# Rounds of substitution on a nanobody against FlgN

The target is the flagellar protein FlgN from an Acidobacteriota bacterium, and the binder is a nanobody; residues are numbered sequentially along each chain.

Target sequence: MDSNEILKALERERALLEDFICLSEEQLLLLEDEDIDAVNSLLQMRADLMMELTAIETTLGTWISQIRNDPSVTSEMMREFRAVNDEIVSMANHIVEIDEQTHARLDMMKERTRRDIENSDRTRQPLHLYSDPYKRKV

Starting nanobody: EVQLVESGGGLVQAGGSLRLSCVASGIDISTRIMAWYRQPPGNERDWVATIFSEMTNYADSVKGRFTVSRDNAKNTLYLQMNSLEPEDTATYYCWDMNNRIWGQGTLVTVSS

Modelled complex:
Amino acid sequence: MDSNEILKALERERALLEDFICLSEEQLLLLEDEDIDAVNSLLQMRADLMMELTAIETTLGTWISQIRNDPSVTSEMMREFRAVNDEIVSMANHIVEIDEQTHARLDMMKERTRRDIENSDRTRQPLHLYSDPYKRKV
Amino acid sequence: EVQLVESGGGLVQAGGSLRLSCVASGIDISTRIMAWYRQPPGNERDWVATIFSEMTNYADSVKGRFTVSRDNAKNTLYLQMNSLEPEDTATYYCWDMNNRIWGQGTLVTVSS
């Protein structure tokens, strides 16, 4: 394990999260336009980023535990790792905030649909779960 | 200050089910990227499932059999494992991406 490789992996993770933010923002905009086909296309791209993120996280989990036992890692190196990691944490929190807005939009769309059904006096059908990754699963 | 404690592992027959729990303290799991990993005996740690916001993703080997979920009121992450196979035998770990911390793990043994 080389301490420069840890920093490279952290920088690569930061770059992945930048891409993730862009996709999350685009997803929200497309959902506001109700372009469901385009939203579905972004879901695959997000899934691909999740797989890349998972691979980096697995590697970093192993290497970070080893840093504390490596006398060649200086205080300056540790400060660099923490600085990049703090950015990564902030970016992950930002992605969660964007996704909460997406979830809120989906709820508004479901409520609009429910109201339209109630204004018809023919049938009232219970909502069924469908393949929408932003829906609650049982 | 942040702690992750896994539980629910044990010995189970092939085809059986187990539910693993990861109780978190010092963080609010509802705003975190959380994952389950497993380490089979004598092998490297493998990714099992991730939950991030409302999104879930699974390794191909567990899709359709395992379900990750969380209970925000209990600050607990779950892994429901159904249709267990001997190849699922491993120590299962909870992972918090934000703090880059692992739990101590819980051993699952699936006998044929």
């Amino acid at each position: 394990m080389d301490s420069n490789e840890i920093l490279k992996a952290l920088e690569r993770e930061r770059a992945l999260l930048e891409d993730f933010i862009c996709l999350s923002e685009e997803q929200l905009l497309l959902l506001e336009d109700e372009d469901i086909d385009a939203v579905n296309s972004l879901l695959q791209m997000r899934a691909d980023l999740m797989m890349e993120l998972t691979a980096i996280e697995t590697t970093l989990g192993t290497w970070i535990s080893q840093i504390r036992n490596d006398p060649s890692v200086t205080s300056e190196m540790m400060r660099e790792f923490r600085a990049v990691n703090d950015e990564i944490v902030s970016m992950a929190n930002h992605i969660v905030e964007i996704d909460e807005q997406t979830h809120a939009r989906l709820d508004m769309m479901k409520e609009r649909t429910r109201r339209d059904i109630e204004n018809s006096d023919r049938t009232r059908q219970p909502l069924h779960l469908y393949s929408d990754p932003y829906k609650r699963k049982v | 200050e942040v702690q992750l404690v896994e539980s629910g592992g044990g010995l189970v027959q092939a085809g059986g089910s187990l539910r693993l729990s990861c109780v978190a303290s010092g963080i609010d799991i509802s705003t975190r990227i959380m994952a389950w990993y497993r380490q089979p005996p004598g092998n490297e740690r493998d990714w099992v499932a991730t939950i991030f916001s409302e999104m879930t993703n699974y390794a191909d080997s567990v899709k359709g059999r395992f379900t990750v979920s969380r209970d925000n009121a209990k600050n607990t992450l779950y892994l429901q494992m159904n249709s267990l196979e001997p190849e699922d035998t491993a120590t299962y770990y909870c992972w918090d991406m934000n703090n880059r911390i692992w739990g101590q793990g819980t051993l699952v043994t699936v006998s044929s």

Structures and effects alike are computed, not measured: each effect comes from comparing the interface scores a structure prediction model gives to two designs.

## F52I/M55Q

This round changes two CDR2 residues of the starting design together. In comparison to that design, the binder carrying F52I/M55Q shows a predicted loss of affinity for the target, so the starting design remains the reference. There, F52 lies against the target's F20, M50, I95 and V96, and M55 also covers F20. The double variant has no reliably placed interface, so its new contacts cannot be read. Probably a smaller side chain at 52 and a polar one at 55 cover this greasy patch less well, but the round cannot separate the two.

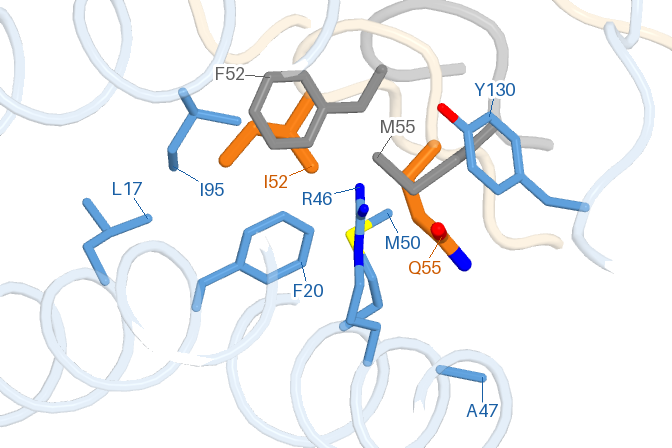
F52I/M55Q in close-up, with the old side chains in gray, the new ones in orange and target residues, including F20, M50 and I95, in blue. Dashes in these pictures mark polar contacts in a single prediction; only those that persist from model to model count as bonds in the text.

## M97L

Here a CDR3 methionine becomes leucine. The M97L variant should bind the target about as well as the best design so far, by the model's estimate, and it is not carried forward. M97 rests against the target's E57, and L97 does the same. R100 of the binder gains a backbone hydrogen bond to target R68, with no visible benefit. The likely reason for the tie is that one hydrophobic side chain replaces another of similar size.

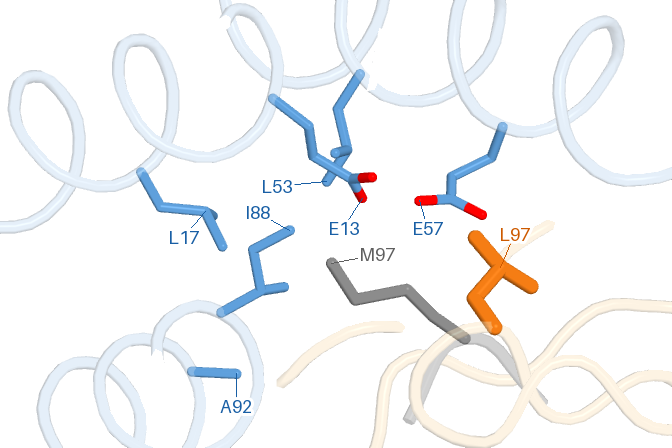
M97L in close-up, with target residues E13, L17, L53, E57, I88 and A92.

## S53R

S53, in CDR2, becomes arginine. For S53R, the model expects binding to hold, more or less, and the starting design stays in place. S53 only grazes target D99, whereas R53 lies along D99 and H103 and forms a salt bridge with D99. Elsewhere, I33 gains contact with target M50 and T50 a hydrogen bond to T54, while Y37 loses its contact with T58. The new charge pair suits acidic D99, but its benefit may be offset by costs such as that lost contact.

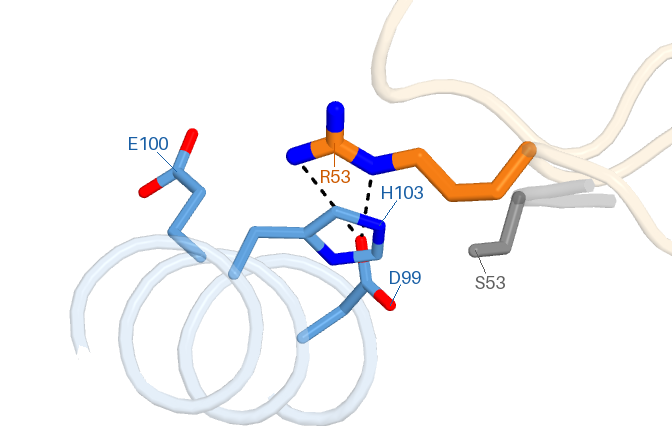
S53R in close-up, the old binder laid onto the new pose, with target residues D99, E100 and H103.

## S53Q

The same serine now becomes glutamine. In comparison to the best design so far, the binder carrying S53Q shows a large predicted loss of affinity for the target, and it is dropped. The light touch of S53 on D99 gives way to a variant with no dependable placement. Glutamine is longer than serine but, unlike arginine, has no positive charge to offer D99. That may contribute, though the contacts do not explain so large a drop.

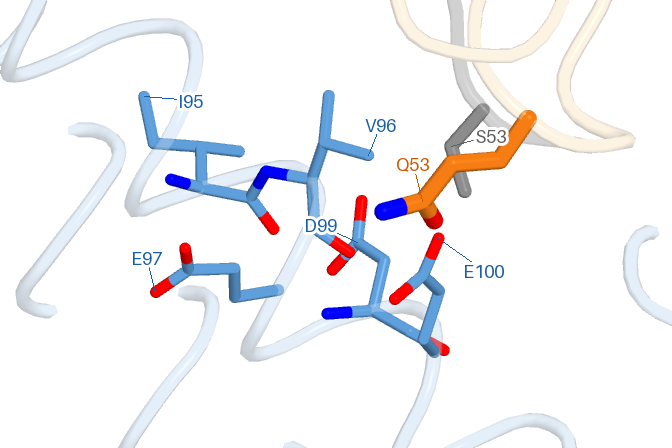
S53Q in close-up, the variant laid onto the earlier design's pose, with target residues I95, V96, E97, D99 and E100.

## T50S

This CDR2 substitution trims threonine to serine. The T50S variant should bind the target about as well as the best design so far, according to the prediction, so nothing is carried forward. T50 sits against target M50; S50 makes only passing contact with M50 and T54. Serine keeps the hydroxyl and loses just a methyl group, which probably accounts for the small effect.

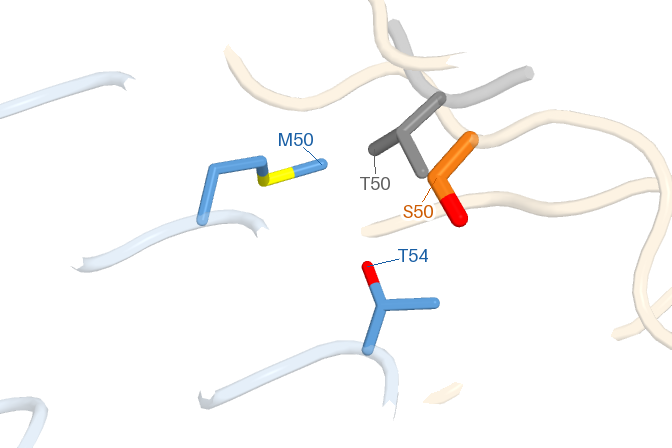
T50S in close-up, with target residues M50 and T54.

## S53D

Position 53 now receives an aspartate. For S53D, the model expects binding to fall sharply, and the starting design is retained. S53 lies close to the target's D99, and the aspartate variant has no trustworthy pose from which to read a replacement contact. Two negative charges near each other would be expected to repel, a plausible reason for the loss.

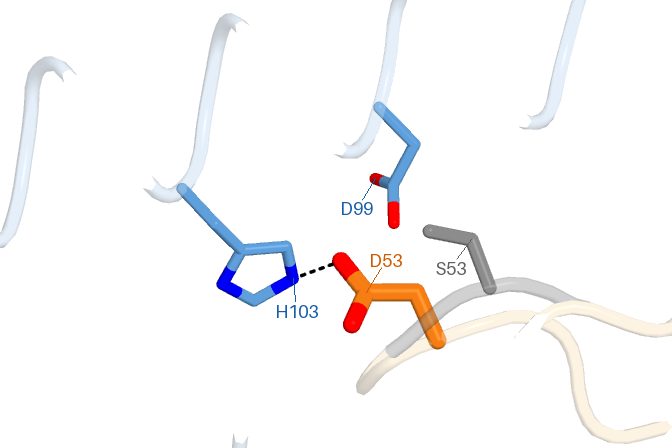
S53D in close-up, with target residues D99 and H103.

## M97K

The CDR3 methionine is tried again, this time as lysine. In comparison to the best design so far, the binder carrying M97K shows a large predicted loss of affinity for the target, and it is set aside. M97 contacts E57, so a positive charge might look attractive here, yet K97 gets no confident placement. Perhaps the site values a hydrophobic side chain more than another charge, which would also fit the tie with leucine.

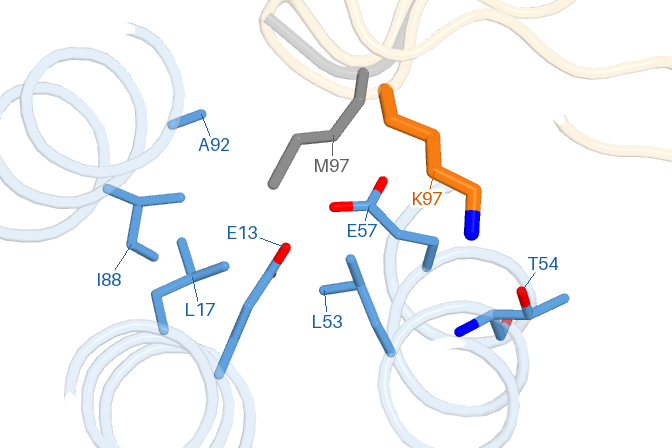
M97K in close-up, the variant laid onto the earlier design's pose, with target residues including E13, L53, E57 and I88.

## I33L

In CDR1, isoleucine becomes its isomer leucine. The I33L variant should bind the target more tightly than the best design so far, the model predicts, and it becomes the new reference. I33 brushes target L53 and A92; L33 brushes L53 and E57, while M97 gains contact with E13. Leucine has the same size and greasiness in a different shape, which may fit better, but such light contacts explain little.

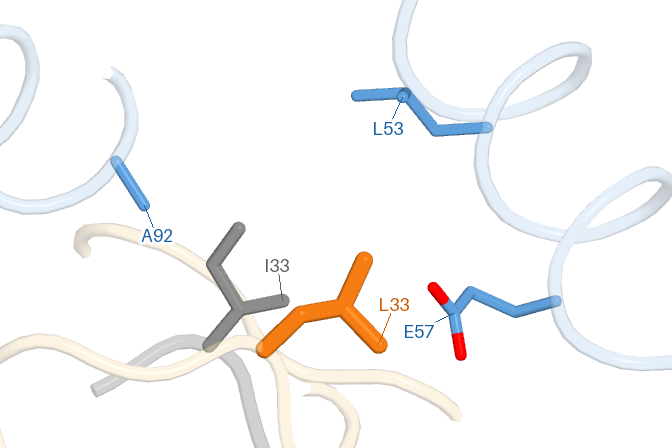
I33L in close-up, with target residues L53, E57 and A92.

## N98L/N99F

Two neighboring CDR3 asparagines become hydrophobic together. For N98L/N99F, the model expects binding to fall, so the I33L design stays in front. L98 keeps what N98 has: a backbone hydrogen bond to target N85 and contact with V89. N99 makes a backbone hydrogen bond to R68, but F99 merely grazes that residue. New contacts from T31 to V96 and from E54 to H103 do not compensate. The lost hydrogen bond may matter, though the pair cannot be untangled.

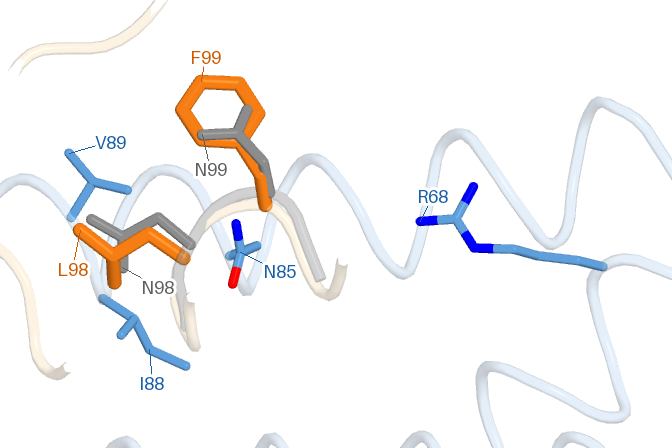
N98L/N99F in close-up, with target residues R68, N85, I88 and V89.

## R32L

This CDR1 substitution replaces a charged arginine with leucine. In comparison to the best design so far, the binder carrying R32L shows a predicted gain in affinity for the target, and it is carried forward. Neither R32 nor L32 holds a steady contact with the target, and M97 even loses its contact with E13. The contacts therefore leave the gain unexplained.

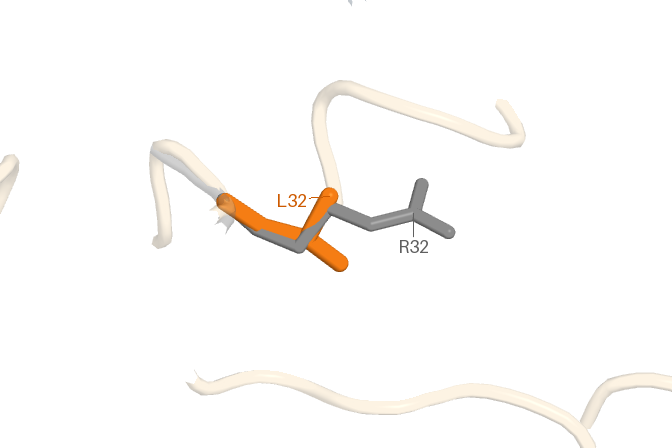
R32L in close-up, with no target residue close enough to be drawn.

## N98Q

N98 is now changed alone, to glutamine. The N98Q variant should bind the target more tightly than the best design so far, on the model's reckoning, and it takes over as the reference. Q98 retains the backbone hydrogen bond to target N85 and the contact with V89, while F52 loses its contact with L17. Glutamine keeps the amide and adds length, but the listed contacts show no clear source for the gain.

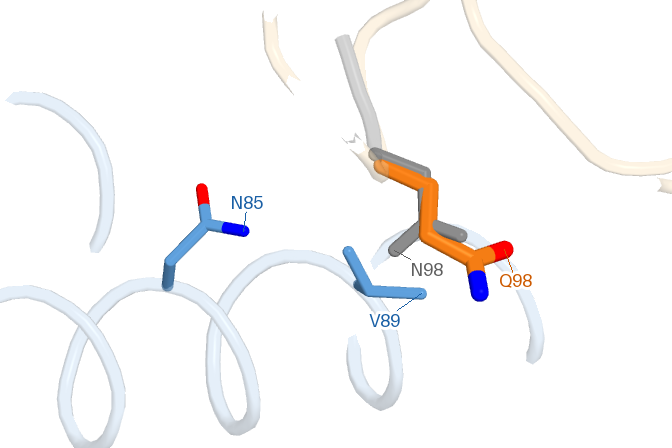
N98Q in close-up, with target residues N85 and V89.

## L32R

This round restores the original arginine at position 32. For L32R, the model expects binding to fall sharply, and leucine is kept. In the current design L32 lightly touches the target's V89 and N93; R32 has no steady contact. T31 also loses its hydrogen bond to N93, and F52 its contact with F20. A charged side chain is probably a poor match for the nonpolar surface around V89.

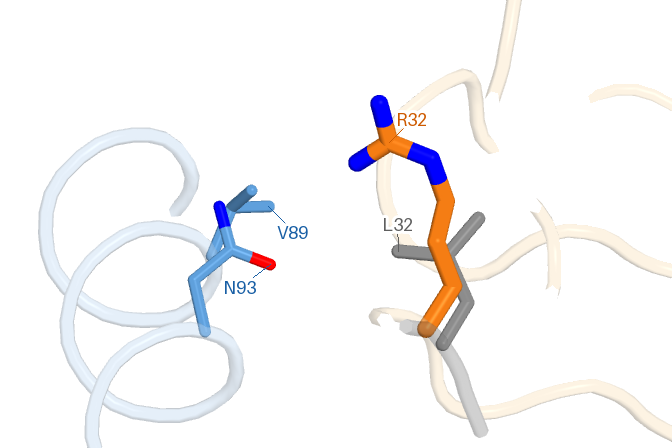
L32R in close-up, with target residues V89 and N93.

## T31E/T50N

One CDR1 and one CDR2 threonine change together. In comparison to the best design so far, the binder carrying T31E/T50N shows a predicted gain in affinity for the target, and both substitutions are carried forward. T31 gives up a hydrogen bond to N93, and E31 instead lies against V96. T50 exchanges its contact with M50 for a hydrogen bond from N50 to T54. Meanwhile L32 settles against V89, A92 and N93, although M97 loses I88 and Q98 loses its steady contacts with N85 and V89. Better seating of L32 may help, but the credit cannot be divided.

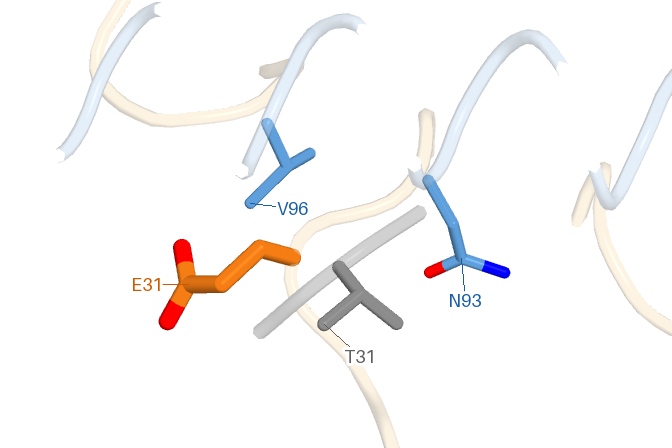
T31E in close-up, with target residues N93 and V96.

## E31D/E54D

Two glutamates, in CDR1 and CDR2, are each shortened to aspartate. The E31D/E54D variant should bind the target about as well as the best design so far, as modelled, and the glutamates stay. D31 still contacts V96 but comes close to the target's E100, a like charge. E54 only skims H103 and Y134, while D54 contacts H103 firmly and hydrogen-bonds to it. The favorable and unfavorable changes may cancel.

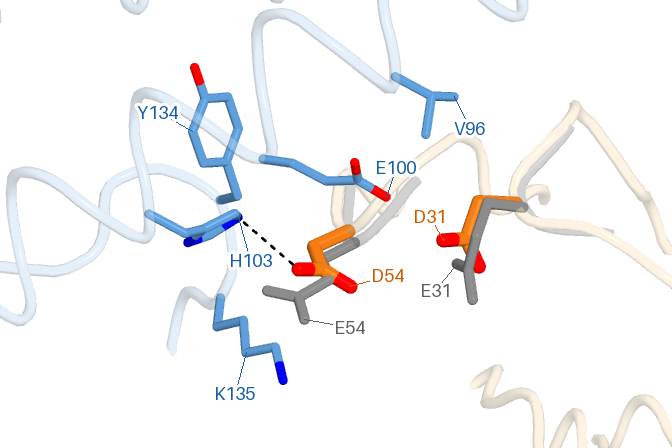
E54D and E31D in close-up, with target residues V96, E100, H103, Y134 and K135.

## Y58F/Q98L

The last round pairs a CDR2 tyrosine-to-phenylalanine change with leucine at CDR3 position 98. For Y58F/Q98L, the model expects binding to fall sharply, so neither is kept. Position 58 has no steady target contact before or after. Q98 only skims N85 and V89, whereas L98 gains a backbone hydrogen bond to N85 and rests on V89 and A92. N50 also gains contact with M50, while L32 loses V89. Most of these contacts look favorable, so they do not explain the loss.

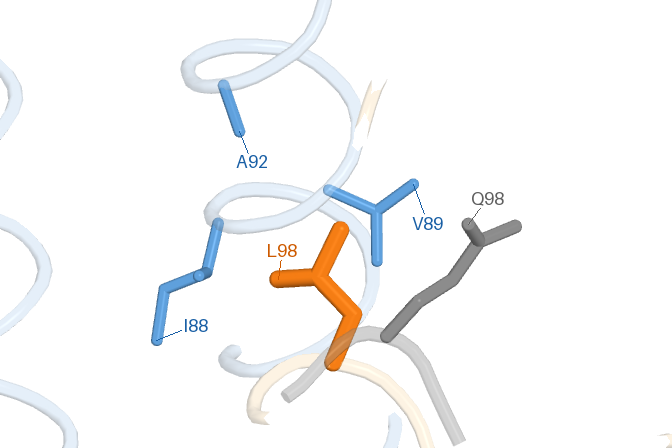
Q98L in close-up, with target residues I88, V89 and A92.

## The resulting design

The best design overall is the one from the T31E/T50N round, carrying T31E, R32L, I33L, T50N and N98Q. Its predicted improvement over the start is large.

Final nanobody: EVQLVESGGGLVQAGGSLRLSCVASGIDISELLMAWYRQPPGNERDWVANIFSEMTNYADSVKGRFTVSRDNAKNTLYLQMNSLEPEDTATYYCWDMQNRIWGQGTLVTVSS

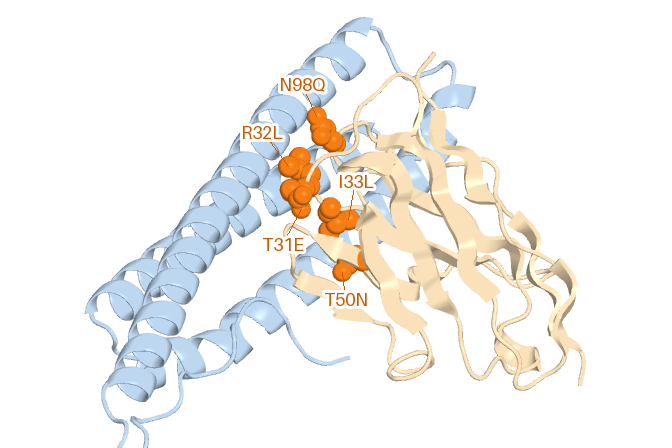
The whole final complex, with the target in pale blue, the binder in pale orange and the side chains that differ from the start as orange spheres.

## What this target wants from a binder

The predictions favor a hydrophobic core flanked by a few well-placed polar contacts. In CDR2, F52 and M55 cover the target's F20 and M50; replacing both costs predicted affinity, though their separate shares are unknown. In CDR1, leucine suits positions 32 and 33, and the model penalizes arginine at 32. In CDR3, position 97 tolerates methionine or leucine but not lysine, despite the acidic E57 beside it.

R100 forms modelled salt bridges with E13 and E57, and W95 hydrogen-bonds to E57. Neither was varied, so keeping them is a sensible inference, not a tested result. Near D99, serine or arginine at 53 is acceptable; aspartate and glutamine are best avoided. At 98, glutamine is favored over asparagine, while leucine appears only in losing pairs, so the case against it is suggestive. Glutamate at 31 and asparagine at 50 help as a pair, with their individual contributions still open.